Biochemist: The target is a DUF309 domain-containing protein from Bacilli, possibly just one domain of it: MLYPKEYYEFFICFNEGDYYTCHDLLEEMWMEDKANLFFKGLLQMSVAIYHYEYGNVKGARLMMRAAHSYLQSYRPKHWGLDLEKVYGFISACLSIIPETIDTIPYEEVKTLPVLPHIYLFLEDD

The starting binder is an antibody Fv: VH: QVQLVQSGAEVKKPGSSVKVSCKASGYTFTSAIISWVRQAPGQGLEYLGYINPVDGDTNYNEKFKGRVTITADKSTSTAYMELSSLRSEDTAVYYCAREPINFYTNTSDYVWGQGTMVTVSS VL: DVVMTQSPLSLPVTLGQPASISCRSSQSLLLSSGKNYLNWFQQRPGQSPRRLIYKASNRASGVPDRFSGSGSGTDFTLKISRVEAEDVGVYYCMQSAALIDTFGQGTKLEIK

Modelled complex:
Amino acid sequence: MLYPKEYYEFFICFNEGDYYTCHDLLEEMWMEDKANLFFKGLLQMSVAIYHYEYGNVKGARLMMRAAHSYLQSYRPKHWGLDLEKVYGFISACLSIIPETIDTIPYEEVKTLPVLPHIYLFLEDD
Amino acid sequence: QVQLVQSGAEVKKPGSSVKVSCKASGYTFTSAIISWVRQAPGQGLEYLGYINPVDGDTNYNEKFKGRVTITADKSTSTAYMELSSLRSEDTAVYYCAREPINFYTNTSDYVWGQGTMVTVSS
Amino acid sequence: DVVMTQSPLSLPVTLGQPASISCRSSQSLLLSSGKNYLNWFQQRPGQSPRRLIYKASNRASGVPDRFSGSGSGTDFTLKISRVEAEDVGVYYCMQSAALIDTFGQGTKLEIK
């Protein structure tokens, strides 16, 4: 395999909406390479979506901003991932996540604006 | 070749501070974290903390929180560890280490500095 | 803090004989990937540490095959199949499963 097994699994889990597993995969990769802001950026993006779905709107907003900052230097493409597409997704999320809400109960999350959808492709080199 | 070269030995009085430097060469300084580990005479290794030189993010062993500060200067490829309010039990060899690099781009294992002896005596 | 406990702390061994060092962690080092984030370091007299084993059982580059690591979860073992004079030194286990790494107390290997 050209990339770590966890990286391939990340794509599958992310596209299935299993952001909790995305967190575990990316955190483990980042822990072995803590200077790697690509892993950290993808981690923050995934965790932001997870927190949004569970009502931590302020956490989601802050983590999505961090992802935006960390992934900037990896544009336009890195490790087979189209970062222009990812960066555009993060920007769209930031325009949608409410600025005035900090947290809401999980049972009320359906009242939040829906985040845009993205499908991640791992392109061959 | 990858090298970490540390500043020379220091003798300090209790209550003072010490700042040890760690000059990196032979690799892209921002590609790996720099960690600090100490070893008192005849004792084991003790992790102090690390810095990510890309964004300056630091994490410290709670035992030393409030007394240790780790910094990095990207322009000189140099990391620093400062320990304040020194005590006799801080007498140790202080090592910097570059932790392993991502194995898909430039796989490399730990690289250690030569160590810096800090002696705290009245 | 993840506490790492080694035994024995002193290990006199006859040249050519096997040696075994145990390491136990206060928390599981087995993460969701099925990998154990346990390292073994060797420190020869007067030298900086050198990594021997990573992820419990993988030898670092240039490490002789007489060194092997095993174990999972909280219990790990470093083995030297045939001790040589150059193996004298102190051996440390270290967990890297948490943000702050922690070392065992060290095991001093000596030739008797």

How does it sit?

Structural biologist: The heavy chain covers the target loop holding Asp33, Lys34 and Ala35, and forms salt bridges to target Lys34 and Lys40. The light chain meets an acidic helical surface around target Glu28 and Glu32. These structures are computed rather than measured, as is every outcome, which comes from comparing predicted interfaces. Binder residues are labelled heavy or light, and numbering is sequential along each chain, without an antibody scheme. The best design so far is the reference.

Biochemist: The first trial is light Ser33His. The serine hydrogen-bonds to target Glu28. What happens?

Structural biologist: The variant ranks far lower, so the start remains the reference. The model cannot place it reliably. Perhaps a ring is too large where a small hydroxyl meets the glutamate.

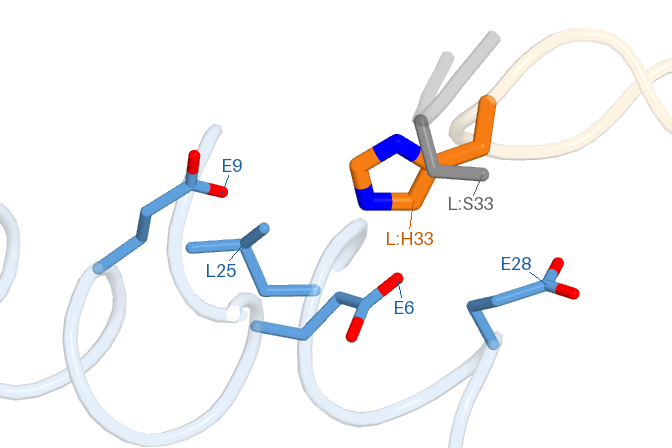
Light Ser33His, with the old side chain gray, the new one orange, and target Glu6, Glu9, Leu25 and Glu28 blue. In every panel, a dashed line is a polar contact in that particular model; the description keeps to bonds found in a majority of the models.

Biochemist: What about heavy Tyr104Trp? The tyrosine rests against target Pro4 and Trp79.

Structural biologist: It is much less likely to bind, by the model, and is dropped. Its pose is uncertain, though the broad, rigid indole may be hard to accommodate.

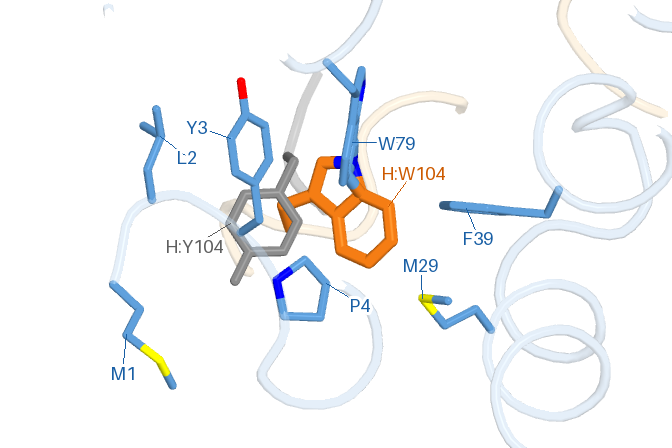
Heavy Tyr104Trp with target residues including Leu2, Pro4 and Trp79.

Biochemist: Light Lys55 lies against target Glu32 and forms a salt bridge with it. How does Lys55His fare?

Structural biologist: Predicted affinity falls, and lysine stays. No dependable pose emerges, but histidine, shorter and mostly neutral, is probably a poorer partner for glutamate.

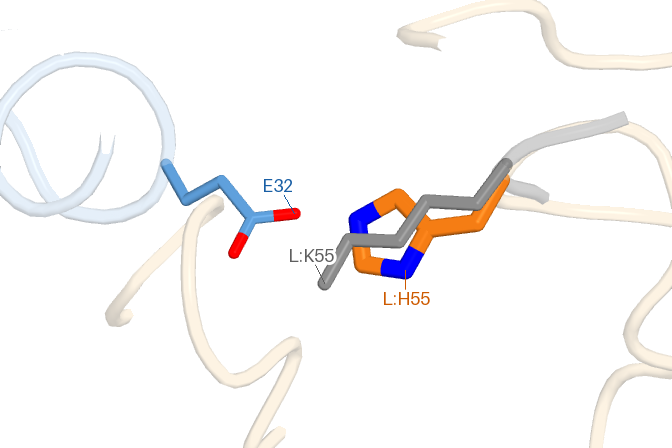
Light Lys55His overlaid on the reference pose, with target Glu32.

Biochemist: Light Ser32 only grazes target Asp24 and Glu28. What does Ser32Arg do?

Structural biologist: The modelled interface improves greatly, making this the reference. Arginine packs against target Thr21 and Asp24, forms a salt bridge with Asp24, and hydrogen-bonds through its backbone to Glu28. Heavy Asn102 and Phe103 also gain contacts, while heavy Tyr104 leaves target Pro4. A long, positive side chain plausibly suits this acidic patch.

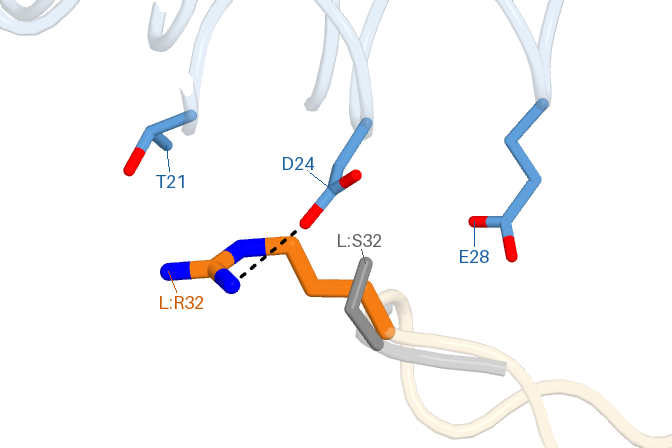
Light Ser32Arg with target Thr21, Asp24 and Glu28.

Biochemist: Now take heavy Ile33Asp, Asn102Arg and Phe103Ile together. The isoleucine touches target Lys34 and Ala35, the asparagine hydrogen-bonds to the backbone of target Glu32, and the phenylalanine nestles among target Pro4, Met29, Glu32, Asp33, Phe39 and Trp79.

Structural biologist: That is expected to be a much weaker binder, and none is kept. Its placement is unreliable. Losing hydrophobic packing could matter, but the mutations cannot be judged separately.

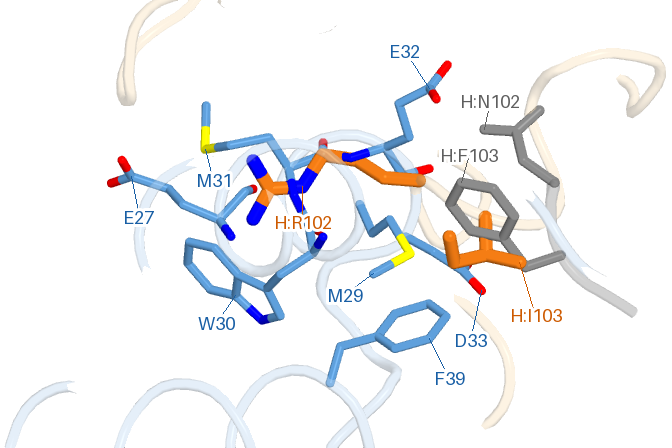
Heavy Phe103Ile and Asn102Arg overlaid on the reference pose, with target residues including Met29, Glu32, Asp33 and Phe39.

Biochemist: And light Tyr37Met, where the ring lies against target Glu28 and Glu32?

Structural biologist: It ranks lower, so tyrosine stays. Methionine touches only Glu32, and heavy Phe103 loses some packing, although light Lys35 gains a salt bridge to target Glu32. The ring seems better shaped to span both glutamates.

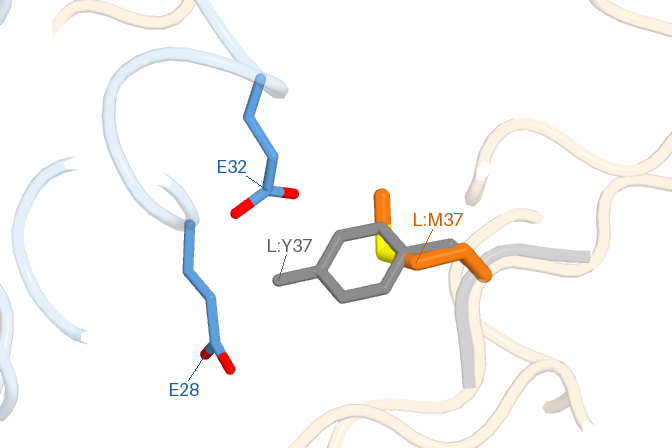
Light Tyr37Met with target Glu28 and Glu32.

Biochemist: Heavy Asn52 sits against target Ala35. What comes of Asn52Tyr?

Structural biologist: Predicted affinity falls sharply, and the reference holds. There is no trustworthy pose to inspect. Tyrosine may be too bulky so close to the target loop.

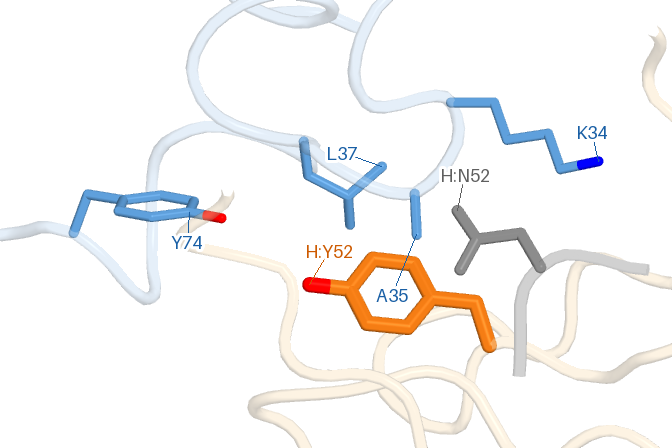
Heavy Asn52Tyr with target Lys34, Ala35, Leu37 and Tyr74.

Biochemist: Consider heavy Phe103Ile with light Tyr37Phe and Leu99Thr. The phenylalanine covers the patch around target Phe39 and Trp79, the tyrosine meets target Glu28 and Glu32, and the leucine touches target Trp30, Met31 and Lys34.

Structural biologist: The modelled interface deteriorates badly, and the set is discarded. Heavy Ile103 reaches only target Glu32, light Phe37 meets target Met31 and Glu32, and light Thr99 just brushes target Lys34. Reduced nonpolar packing is a likely cause, though no single mutation is isolated.

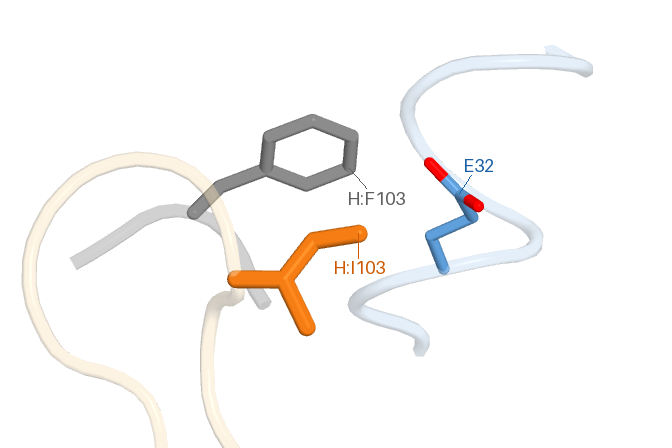
Heavy Phe103Ile with target Glu32, the reference binder overlaid on the variant's pose.

Biochemist: Light Leu31 leans on target Glu28. How about Leu31Tyr?

Structural biologist: The ranking is essentially unchanged, as is the reference. Tyrosine also leans on Glu28, apparently doing the same job. Light Arg32 loses its packing and its salt bridge to target Asp24, so that pairing may not be the whole reason arginine helps.

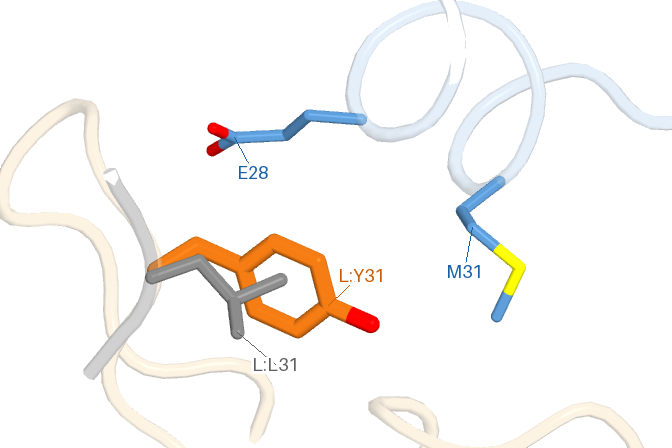
Light Leu31Tyr with target Glu28 and Met31.

Biochemist: Heavy Pro100 makes only glancing contact with target Glu32 and Asp33. What does Pro100Lys do?

Structural biologist: Predicted affinity rises, and this becomes the reference. Lysine forms a salt bridge with target Asp33, heavy Ile101 settles against target Glu32 and Asp33, and heavy Tyr104 reaches target Leu2. Heavy Asn102 and Phe103 give up some contacts. The charge probably helps, and removing proline may let the loop adjust.

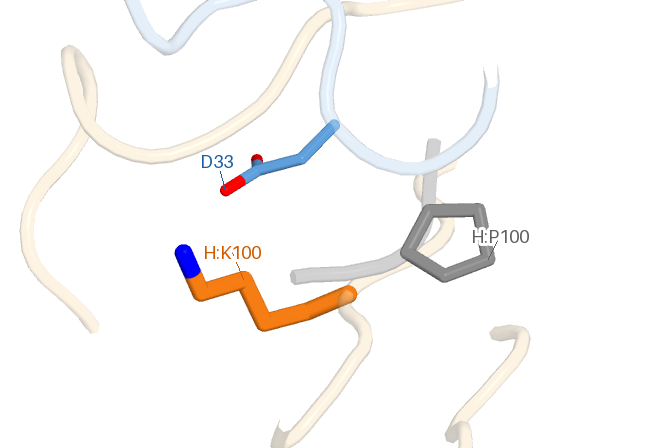
Heavy Pro100Lys with target Asp33.

Biochemist: Next is heavy Asn52Gly with light Lys35Asn and Tyr37Val. The asparagine touches target Ala35 and hydrogen-bonds to the Lys34 backbone. The lysine pairs with target Glu6 and Glu32, and the tyrosine packs and hydrogen-bonds with target Glu28 and Glu32.

Structural biologist: This ranks far lower and is set aside. Glycine and valine make no lasting contact, light Asn35 hardly reaches target Glu32, and heavy Lys100 loses its salt bridge. Together, the shorter side chains probably strip away too much polar contact.

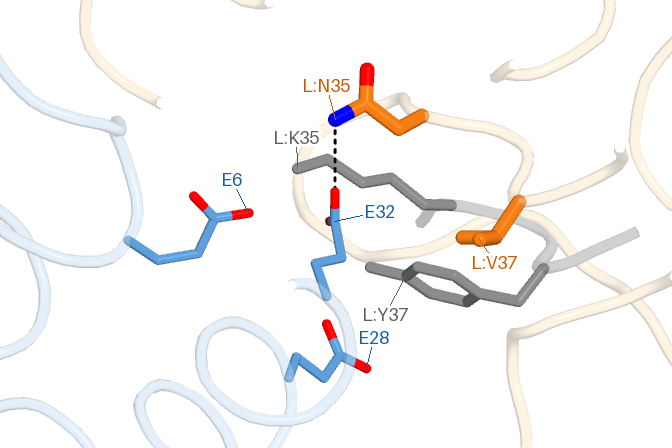
Light Tyr37Val and Lys35Asn with target Glu6, Glu28 and Glu32.

Biochemist: What of heavy Ala32Met and Tyr104Gln with light Lys35Arg? The alanine skims target Ala35, the tyrosine touches target Leu2, and the lysine bridges target Glu6 and Glu32.

Structural biologist: By the model, it is far less likely to bind, so the reference stands. Methionine still only skims Ala35, glutamine hydrogen-bonds to the Leu2 backbone, and arginine pairs with Glu6 alone. Heavy Lys100 also loses target Asp33. The missing salt bridges may explain it, whichever mutation is responsible.

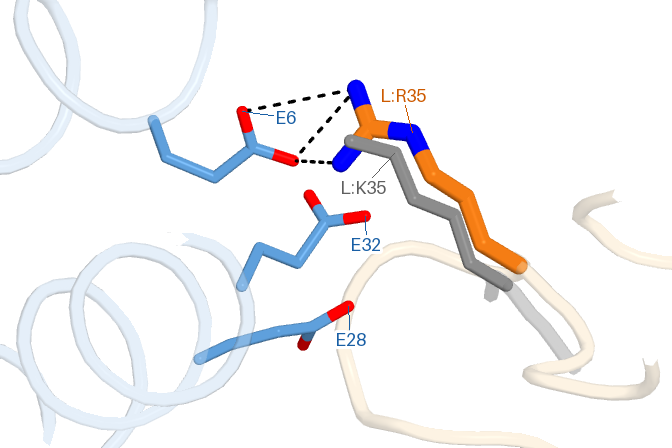
Light Lys35Arg with target Glu6, Glu28 and Glu32.

Biochemist: And heavy Asn52His alone, replacing the contacts with target Ala35 and the Lys34 backbone?

Structural biologist: The modelled interface deteriorates greatly, and asparagine stays. Histidine hydrogen-bonds to the Ala35 backbone instead and packs against target Ala35 and Leu37. Meanwhile heavy Lys100 loses its salt bridge and light Leu99 leaves target Lys34, suggesting that the ring disturbs how the target loop sits.

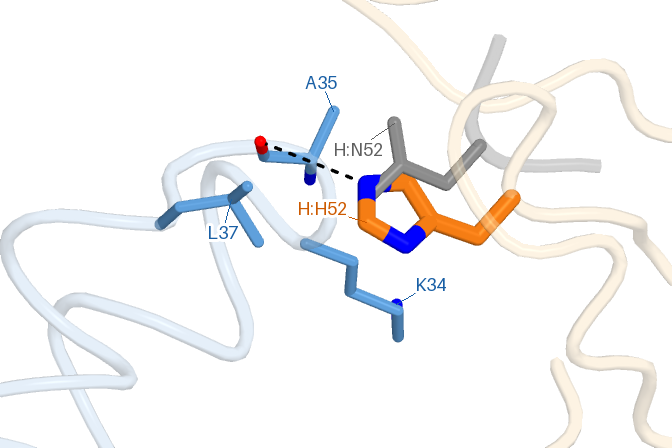
Heavy Asn52His with target Lys34, Ala35 and Leu37.

Biochemist: Another trial joins heavy Val54Gly with light Leu31Tyr and Ala98Gln. The valine touches target Leu37, the leucine touches target Glu28, and the alanine scarcely meets target Met31.

Structural biologist: This is expected to be a stronger binder, and all three enter the reference. Glycine has no stable contact, tyrosine keeps Glu28, and glutamine brushes target Met31 and Lys34. Heavy Asp55 gains a salt bridge to target Lys40 and light Lys55 packs against target Glu32, while heavy Asn52 loses its hydrogen bond and light Arg32 loses target Asp24. These exchanges do not clearly explain the gain.

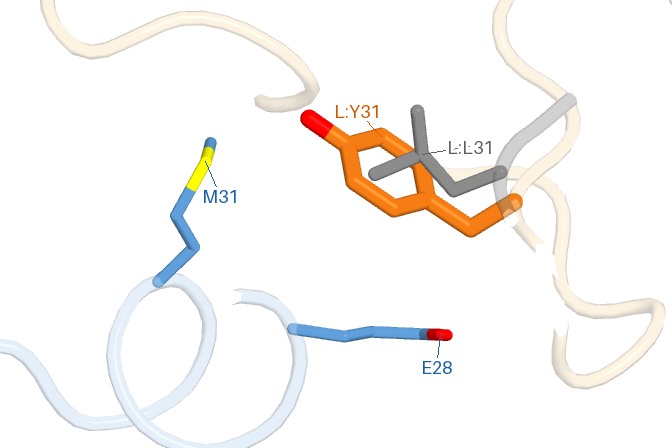
Light Leu31Tyr with target Glu28 and Met31.

Biochemist: How about heavy Tyr50Asp with light Tyr31Arg and Lys55Asn? The tyrosines rest on target Lys34 and Glu28 respectively, and the lysine packs and pairs with target Glu32.

Structural biologist: Predicted affinity falls, so none carries forward. Arginine makes a salt bridge to Glu28, but light Ser33 and Tyr37 lose their hydrogen bonds to it. Aspartate finds no consistent partner, and asparagine hardly reaches Glu32. The losses seem to outweigh the new charge pair.

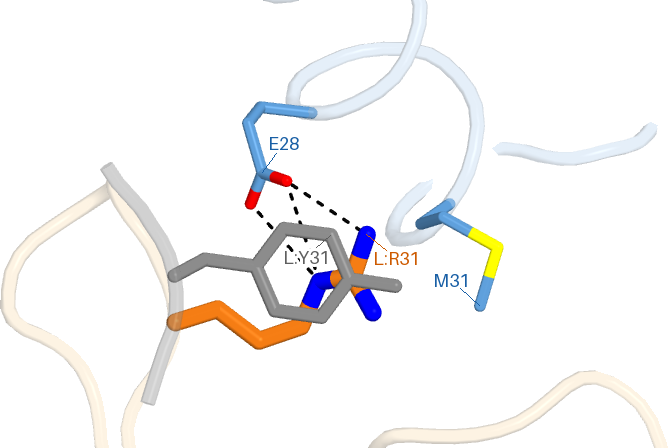
Light Tyr31Arg with target Glu28 and Met31.

Biochemist: Heavy Tyr104 lies against target Leu2. What happens with Tyr104Arg?

Structural biologist: It ranks about level, and the reference keeps tyrosine. Arginine only grazes Leu2, which suggests that this contact contributes little.

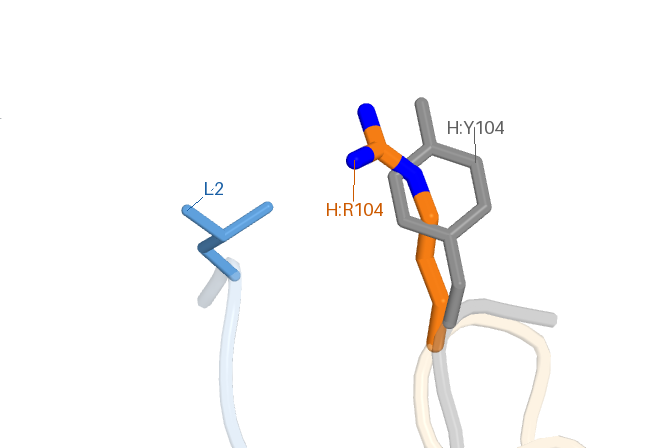
Heavy Tyr104Arg with target Leu2.

Biochemist: Take heavy Ile33His with light Tyr37Glu and Ser96Gly. The isoleucine touches target Lys34 and Ala35, the tyrosine lies across target Glu28 and Glu32 and hydrogen-bonds to Glu28, and the serine skims target Met31.

Structural biologist: The variant ranks far lower and is dropped. The model finds no convincing placement. Glutamate beside the target's glutamates would plausibly be repelled, but the other mutations may contribute.

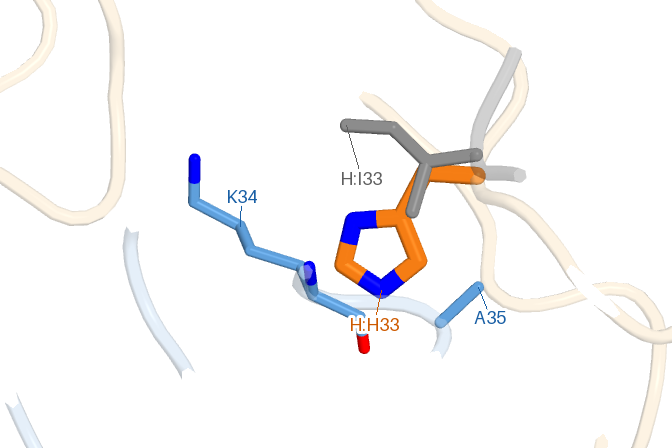
Heavy Ile33His overlaid on the reference pose, with target Lys34 and Ala35.

Biochemist: Which design is best overall?

Structural biologist: The one carrying heavy Val54Gly and Pro100Lys with light Leu31Tyr, Ser32Arg and Ala98Gln. It ranks far higher than the start, with a confidently predicted interface. Its sequence is: VH: QVQLVQSGAEVKKPGSSVKVSCKASGYTFTSAIISWVRQAPGQGLEYLGYINPGDGDTNYNEKFKGRVTITADKSTSTAYMELSSLRSEDTAVYYCAREKINFYTNTSDYVWGQGTMVTVSS VL: DVVMTQSPLSLPVTLGQPASISCRSSQSLLYRSGKNYLNWFQQRPGQSPRRLIYKASNRASGVPDRFSGSGSGTDFTLKISRVEAEDVGVYYCMQSAQLIDTFGQGTKLEIK

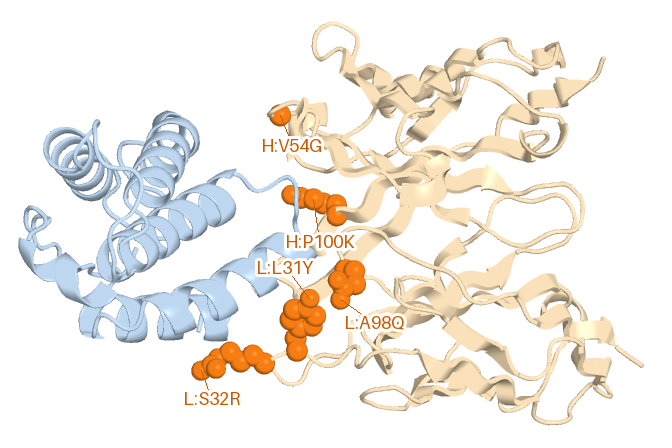
The whole final complex, with the target pale blue, the binder pale orange, and side chains that differ from the start as orange spheres.

Biochemist: So what does this target want from a binder?

Structural biologist: The predictions favor positive side chains along its acidic surface: arginine at light 32, lysines at light 35 and 55 facing target Glu32, and lysine at heavy 100 facing target Asp33. Around target Glu28, they favor the hydrogen bonds of light Ser33 and Tyr37, and heavy Asp55 and Asp57 complement target Lys40.

Packing comes from heavy Phe103 against target Pro4, Phe39 and Trp79, and from heavy Ile33, heavy Tyr50 and light Leu99 around target Lys34, though these are varied only in combinations. Light 31 accepts leucine or tyrosine, and heavy 104 accepts tyrosine or arginine.

The predictions argue against rings in place of heavy Asn52, histidine at light 33 or 55, tryptophan at heavy 104, and replacing light Tyr37, since every variant without that tyrosine ranks lower.